Q: The target is a TrkA domain protein from Actinocatenispora sera, possibly a single domain of it: MHTTRTTVLGVGALYDCQTRDGHHLRVVSEHRGARQLILYAASDRHDAPEKLTVRLAADEADQLADLLRSGSLPDRVAALERRLAALASAERHT

The starting binder is this nanobody: QVQLQESGGGLVQAGGSLRLSCAASGNISSIEFIGWYRQAPGKEREFVAAISWYADTFYADSVKGRFTISRDNAKNTVYLQMNSLKPEDTAVYYCASNDGDYWGQGTQVTVSS

Here is the predicted structure of the unmutated complex.
């Protein structure tokens, strides 16, 4: 995913995201912890696409982030341990 | 270089309306956001509203439901429609780009009770 970051004075950080399939979305990280998720409809025009905006409280955004993760914290730790072991094995064979 | 110029300020009674304009000129392709900021005497400058090139809008809590920011990209102009004005809205209103790189000269808004 190609991501660029812009500071918006008085609002927070804006992340402009392009997925590999060409989907366009923005995440706004507000100073007080709320986030906005902005999804743009596919369009031949760049200047005024249809969009859907959802504003999430800080805790709602954290819950959504957990839903987007591909596993629980214990499962992710186990996956990282497997990756580290694979990397260590690859280095020994190179 | 970008130049920003505000207009539309003035004196209005409480409950009234004003529309501010911010005209952008120069290398405007470099600005993604234009925002409105205000400063009352003896107070710090505060955020009011911002709009992106894609018309994503952001508002301070104190103005939500009363102020509307809009953009005419063909005219390179951003508008702030201010309704239900209160004496506490009295300030100099500035428009500014993105992260504050470019600022207008300011326009006075005075709301009498």
């Amino acid at each position: 995913m190609h991501t660029t970051r812009t500071t918006v004075l008085g609002v927070g950080a804006l992340y402009d995201c392009q997925t590999r399939d060409g989907h366009h979305l923005r995440v706004v990280s507000e100073h007080r912890g709320a986030r906005q998720l902005i999804l743009y409809a596919a369009s031949d025009r760049h200047d005024a696409p249809e969009k859907l905006t959802v504003r999430l409280a800080a805790d709602e955004a954290d819950q959504l982030a957990d839903l987007l993760r591909s596993g629980s914290l214990p499962d992710r730790v186990a996956a990282l341990e497997r990756r580290l072991a694979a990397l260590a094995s690859a280095e020994r064979h190179t | 270089q970008v130049q920003l110029q505000e207009s539309g300020g003035g004196l209005v009674q409480a409950g009234g309306s004003l529309r501010l304009s911010c005209a952008a000129s120069g290398n405007i392709s470099s600005i993604e956001f234009i925002g409105w900021y205000r400063q009352a005497p003896g107070k710090e400058r505060e955020f009011v509203a911002a709009i992106s090139w894609y018309a994503d809008t952001f508002y301070a809590d104190s103005v939500k439901g009363r102020f509307t920011i809009s953009r005419d990209n063909a005219k390179n102009t951003v508008y702030l429609q201010m309704n239900s004005l209160k004496p506490e809205d009295t300030a100099v209103y500035y428009c500014a780009s993105n992260d504050g790189d470019y600022w207008g000269q300011g326009t006075q808004v005075t709301v009498s009770s």

Where do they meet?

A: On the target's strands and adjoining loops. With each chain numbered sequentially, the binder's framework and CDR3 meet target Thr7 to Val11, while CDR1 and CDR2 reach a face bearing target Arg26, Val28, Tyr40 and Lys51. Every structure and outcome here comes from a computer prediction, with nothing measured in a lab.

Q: The first candidate changes isoleucine 28 to threonine. Should I expect that to boost binding?

A: No, expect no change in predicted binding. Neither side chain at this CDR1 position keeps a steady contact with the target. A salt bridge appears elsewhere, from binder Asp61 to target Arg32, without evident benefit. The starting design remains the current lead.

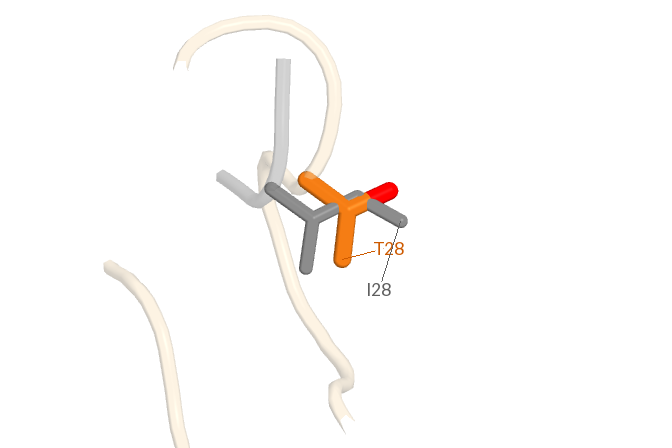
Isoleucine 28 to threonine, with no target residue near enough to draw; close-ups show old side chains in gray, new ones in orange and target residues in blue. Each close-up shows one of several predicted models, with close polar atoms joined by dashes; only those that persist from model to model count as bonds in the text.

Q: True or false: changing serine 52 to aspartate loosens binding relative to the current lead.

A: True, predicted binding is looser, so the edit is dropped. This CDR2 serine only grazes target Arg26. An acid might seem a natural partner for arginine, but the candidate has no reliable pose, leaving the decline unexplained.

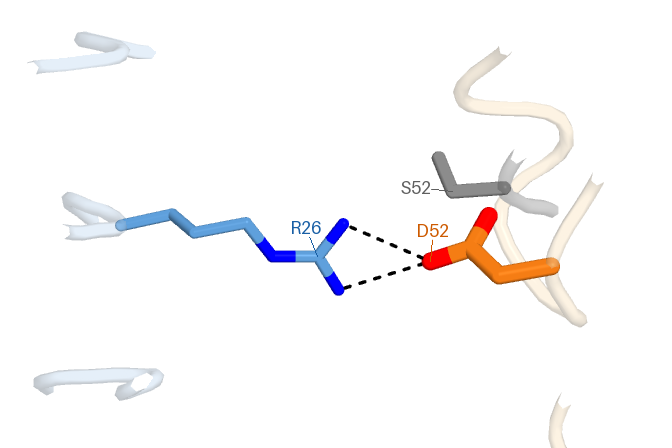
Serine 52 to aspartate, beside target Arg26.

Q: Does tyrosine 54 to asparagine make the association less stable?

A: No, modelled stability is about the same, and the lead stands. The CDR2 tyrosine rests against target His24, Arg26, Tyr40 and Pro49. Asparagine instead hydrogen-bonds to Arg26 and Tyr40, perhaps making up for the lost packing.

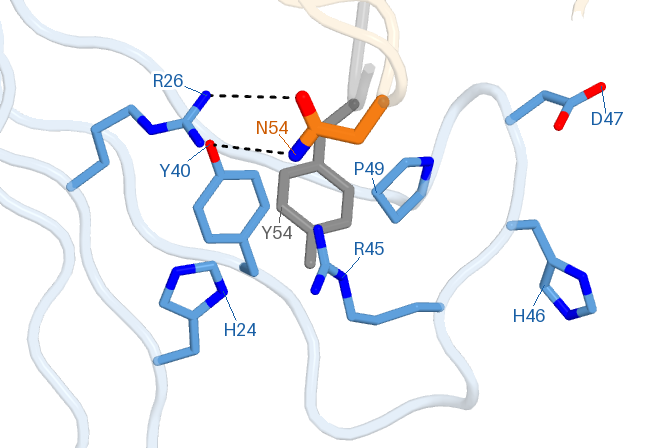
Tyrosine 54 to asparagine, among target residues including His24, Arg26, Tyr40 and Pro49.

Q: Is the interaction likely to be reinforced by phenylalanine 58 to aspartate?

A: No, it is likely to be badly undermined, and the edit is discarded. The CDR2 ring lies on target Val11, Val28 and Gln36. The candidate cannot be placed with confidence, but a small, charged group is probably a poor cover for two valines.

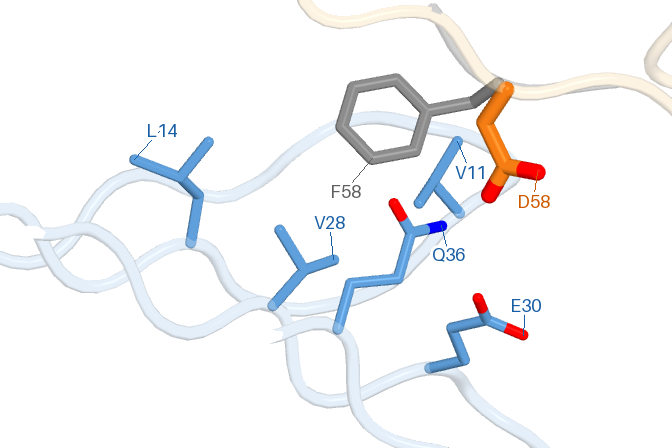
Phenylalanine 58 to aspartate, overlaid on the earlier pose near target Val11, Val28, Glu30 and Gln36.

Q: Should I expect phenylalanine 58 to histidine to boost binding?

A: No, expect a decline in predicted binding, so phenylalanine stays. The pose is again uncertain. Histidine keeps a ring, but a smaller, more polar one, which presumably suits the target's valines less well.

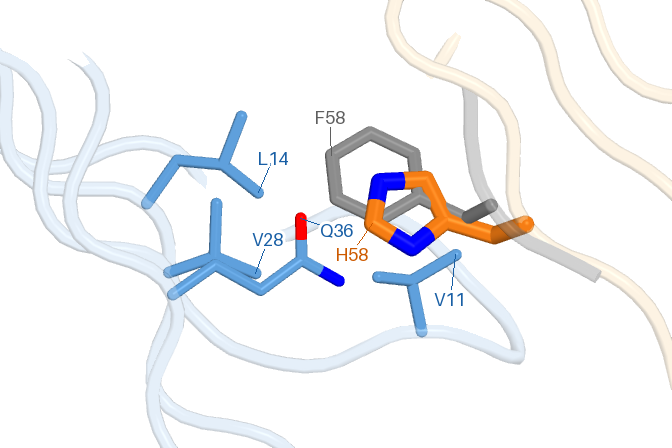
Phenylalanine 58 to histidine, with target Val11, Leu14, Val28 and Gln36.

Q: True or false: the candidate with glutamate 32 to alanine binds less tightly than the current lead.

A: True, it is predicted to bind far less tightly and is set aside. This CDR1 glutamate forms a salt bridge with target Arg26. Alanine cannot, which may be why no dependable pose emerges.

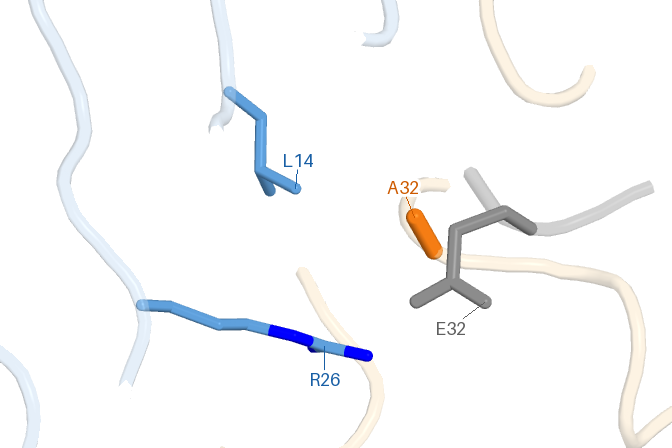
Glutamate 32 to alanine, near target Leu14 and Arg26.

Q: Does glutamate 32 to tyrosine make the association less stable?

A: Yes, much less stable in the model, so glutamate stays. This pose is also unreliable. With both a small and a large neutral replacement faring poorly, the current lead seems to need the charge pairing with target Arg26.

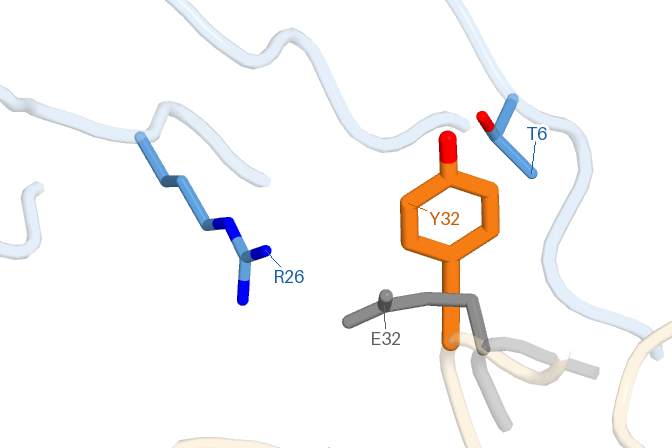
Glutamate 32 to tyrosine, near target Thr6 and Arg26.

Q: Is tryptophan 53 to aspartate likely to reinforce the interaction?

A: Yes, it is likely reinforced, and this candidate becomes the current lead. The CDR2 tryptophan only brushes target Asp47, whereas aspartate forms a salt bridge with target Arg26. Binder Glu32 gives up its own bridge to that arginine and instead packs against and hydrogen-bonds to target Thr6. The gain plausibly comes from both acids finding partners.

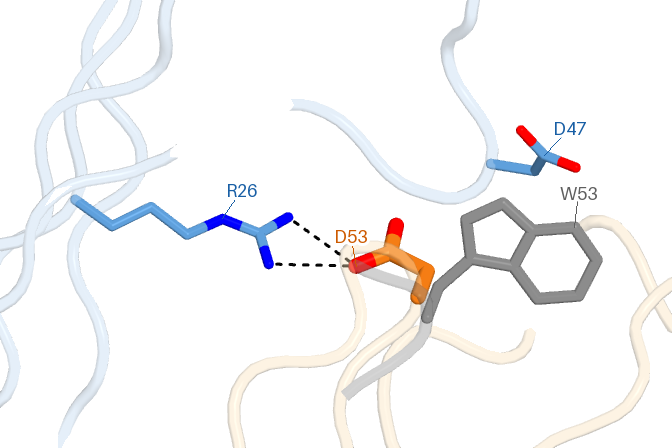
Tryptophan 53 to aspartate, with target Arg26 and Asp47.

Q: Should I expect a boost from serine 52 to threonine together with tyrosine 54 to leucine?

A: Yes, a boost is predicted, and both edits enter the current lead. Threonine hydrogen-bonds to target Arg26, which serine hardly reaches. Leucine loses target His24 but keeps the packing on Arg26, Tyr40 and Pro49 and the backbone hydrogen bond to Lys51. The binder's framework residues Arg71 and Asn73 also gain hydrogen bonds to target Asp47. Since the edits come together, neither can be credited alone.

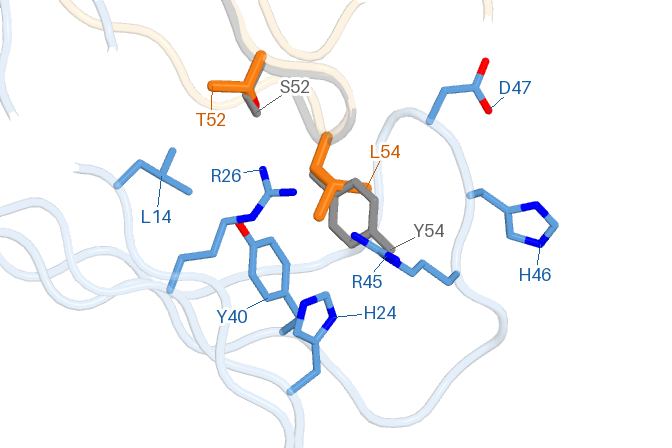
Serine 52 to threonine and tyrosine 54 to leucine, among target residues including His24, Arg26, Tyr40 and Asp47.

Q: True or false: phenylalanine 33 to alanine loosens binding relative to the current lead.

A: False; predicted binding is tighter, making this the current lead. Alanine in CDR1 still touches target Val8, as the ring does. Meanwhile binder Asn98 in CDR3 picks up packing on Val8 and hydrogen bonds to the backbone of target Thr7 and Leu9. Removing bulk may let CDR3 settle against that stretch.

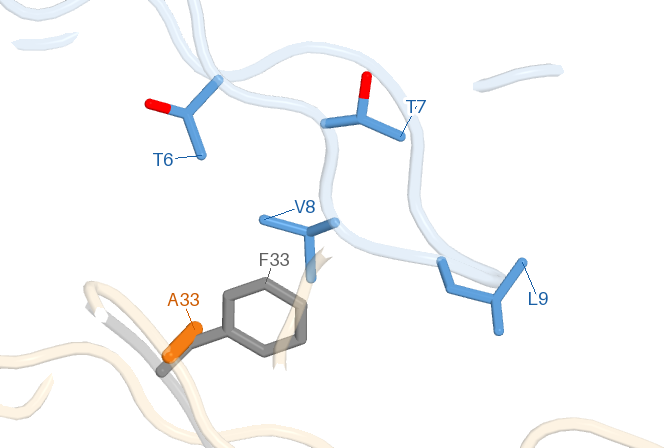
Phenylalanine 33 to alanine, beside target Thr6, Thr7, Val8 and Leu9.

Q: Does threonine 52 to glycine make the association less stable?

A: Yes, computed stability falls sharply, so threonine stays. The hydrogen bond to target Arg26 disappears, and binder Ala55 loses its packing on target Ala48. Earlier leads manage with a serine that scarcely touches Arg26, so glycine's flexibility may also be unsettling CDR2.

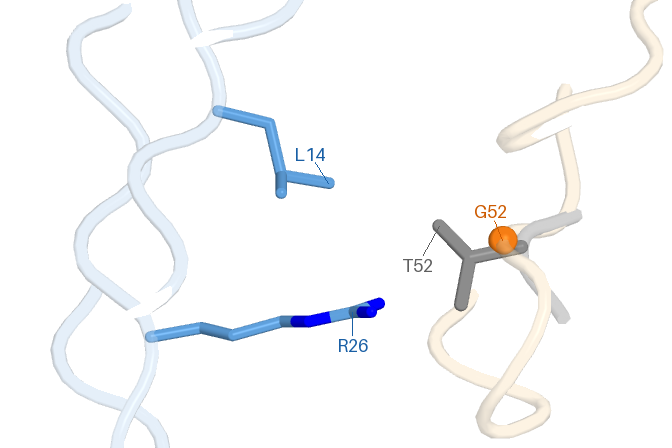
Threonine 52 to glycine, near target Leu14 and Arg26.

Q: Is the interaction likely to be reinforced by phenylalanine 58 to tyrosine?

A: No, it is likely undermined, and the lead is unchanged. Tyrosine lies on the same target Val11, Val28 and Gln36, so the contacts do not explain the decline. Its hydroxyl may be unwelcome on this largely nonpolar patch.

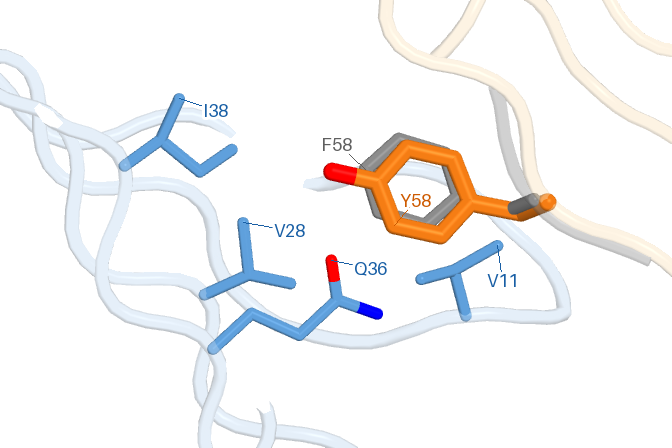
Phenylalanine 58 to tyrosine, with target Val11, Val28, Gln36 and Ile38.

Q: Should I expect aspartate 56 to valine to boost binding?

A: No, a steep decline is predicted, and the edit is dropped. This CDR2 aspartate forms salt bridges with target Arg26 and Lys51, hydrogen-bonds to Tyr40 and packs against Ile38. Valine can supply none of those polar bonds, probably explaining why the candidate finds no convincing pose.

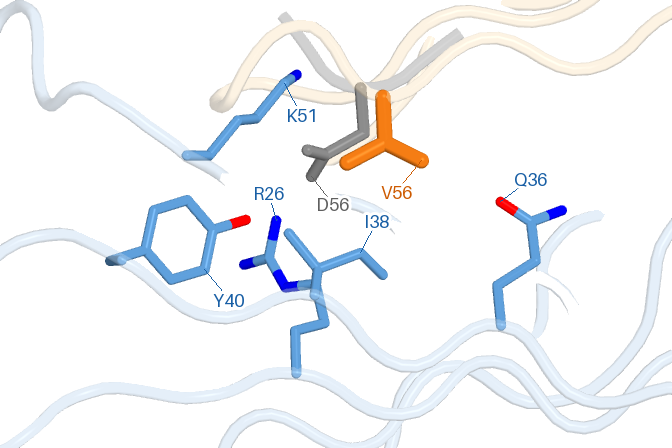
Aspartate 56 to valine, with target Arg26, Gln36, Ile38, Tyr40 and Lys51.

Q: True or false: combining phenylalanine 58 to leucine with asparagine 98 to isoleucine loosens binding.

A: True, modelled binding is looser, and neither edit is kept. Leucine holds on to target Val28 but loses Val11 and Gln36. Isoleucine keeps the Val8 packing and the backbone bond to Leu9, but loses the hydrogen bond to the target's Thr7 backbone. Binder Glu32 and Ala33 also shed packing contacts. Either edit, or both, could be responsible.

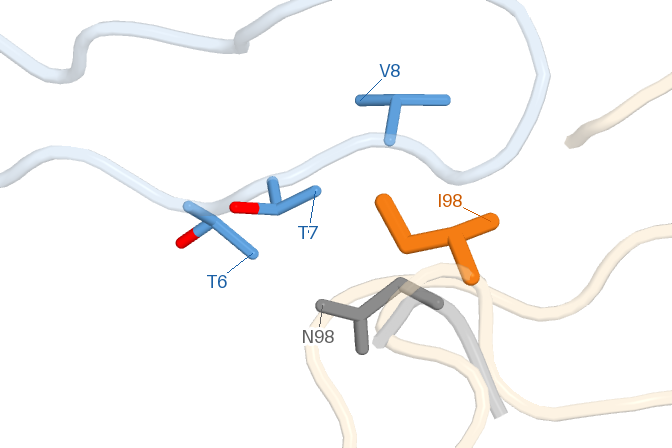
Asparagine 98 to isoleucine, beside target Thr6, Thr7 and Val8.

Q: Does phenylalanine 58 to glutamate make the association less stable?

A: Yes, it is predicted to be less stable, so the lead holds. Glutamate touches target Val11 and hydrogen-bonds to Gln36, but loses Val28 and brings its negative charge close to target Glu30. CDR3 contacts shift as well. Repulsion and poorer nonpolar cover are plausible causes.

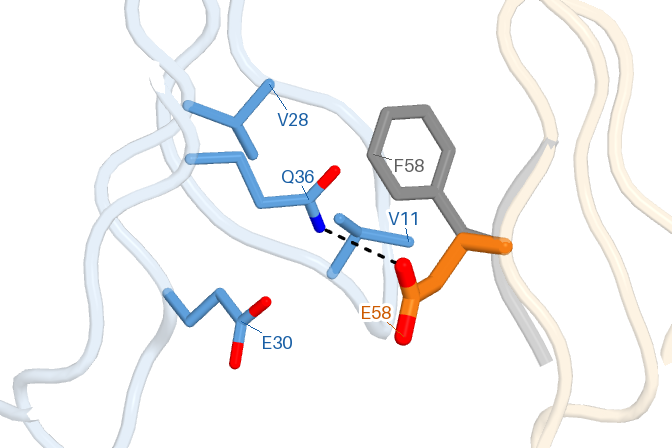
Phenylalanine 58 to glutamate, with target Val11, Val28, Glu30 and Gln36.

Q: Is the interaction likely to be reinforced by glutamate 32 to leucine?

A: No, it is likely left as is, and the edit is not carried forward. Leucine trades the contacts with target Thr6 for packing on target Leu14, while binder Ala33 loses Val8. Unlike the earlier neutral replacements here, this one is tolerated, perhaps because binder Asp53 now pairs with target Arg26.

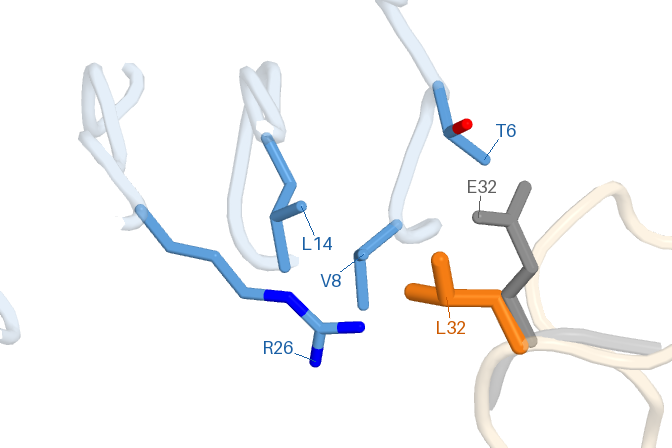
Glutamate 32 to leucine, with target Thr6, Val8, Leu14 and Arg26.

Q: Which design comes out best overall?

A: The one carrying phenylalanine 33 to alanine, serine 52 to threonine, tryptophan 53 to aspartate and tyrosine 54 to leucine. It is predicted to bind far better than the starting design, with a confidently modelled interface.

Its sequence is: QVQLQESGGGLVQAGGSLRLSCAASGNISSIEAIGWYRQAPGKEREFVAAITDLADTFYADSVKGRFTISRDNAKNTVYLQMNSLKPEDTAVYYCASNDGDYWGQGTQVTVSS

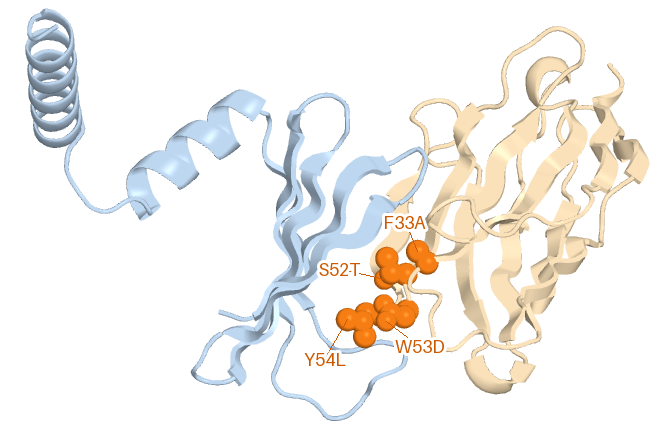
The final complex, with the target pale blue, the binder pale orange and side chains that differ from the start as orange spheres.

Q: What does this target want from a binder?

A: The predictions favor acids around target Arg26: binder Asp53, and Asp56, which also reaches target Lys51 and Tyr40. Beside them they favor Thr52 paired with Leu54, though position 54 seems to accept varied side chains. Phenylalanine at 58 beats every replacement tried on the target's Val11 and Val28 patch.

Along target Thr7 to Leu9, they favor a small residue at binder position 33, with Asn98 bonding to the target backbone. The unedited framework residues Tyr37, Phe47 and Trp103 cover target Leu9 to Val11.

They argue against aspartate or glycine at 52, valine at 56, polar or charged groups at 58, and removing the acid at 32 unless another, such as Asp53, takes its place at target Arg26.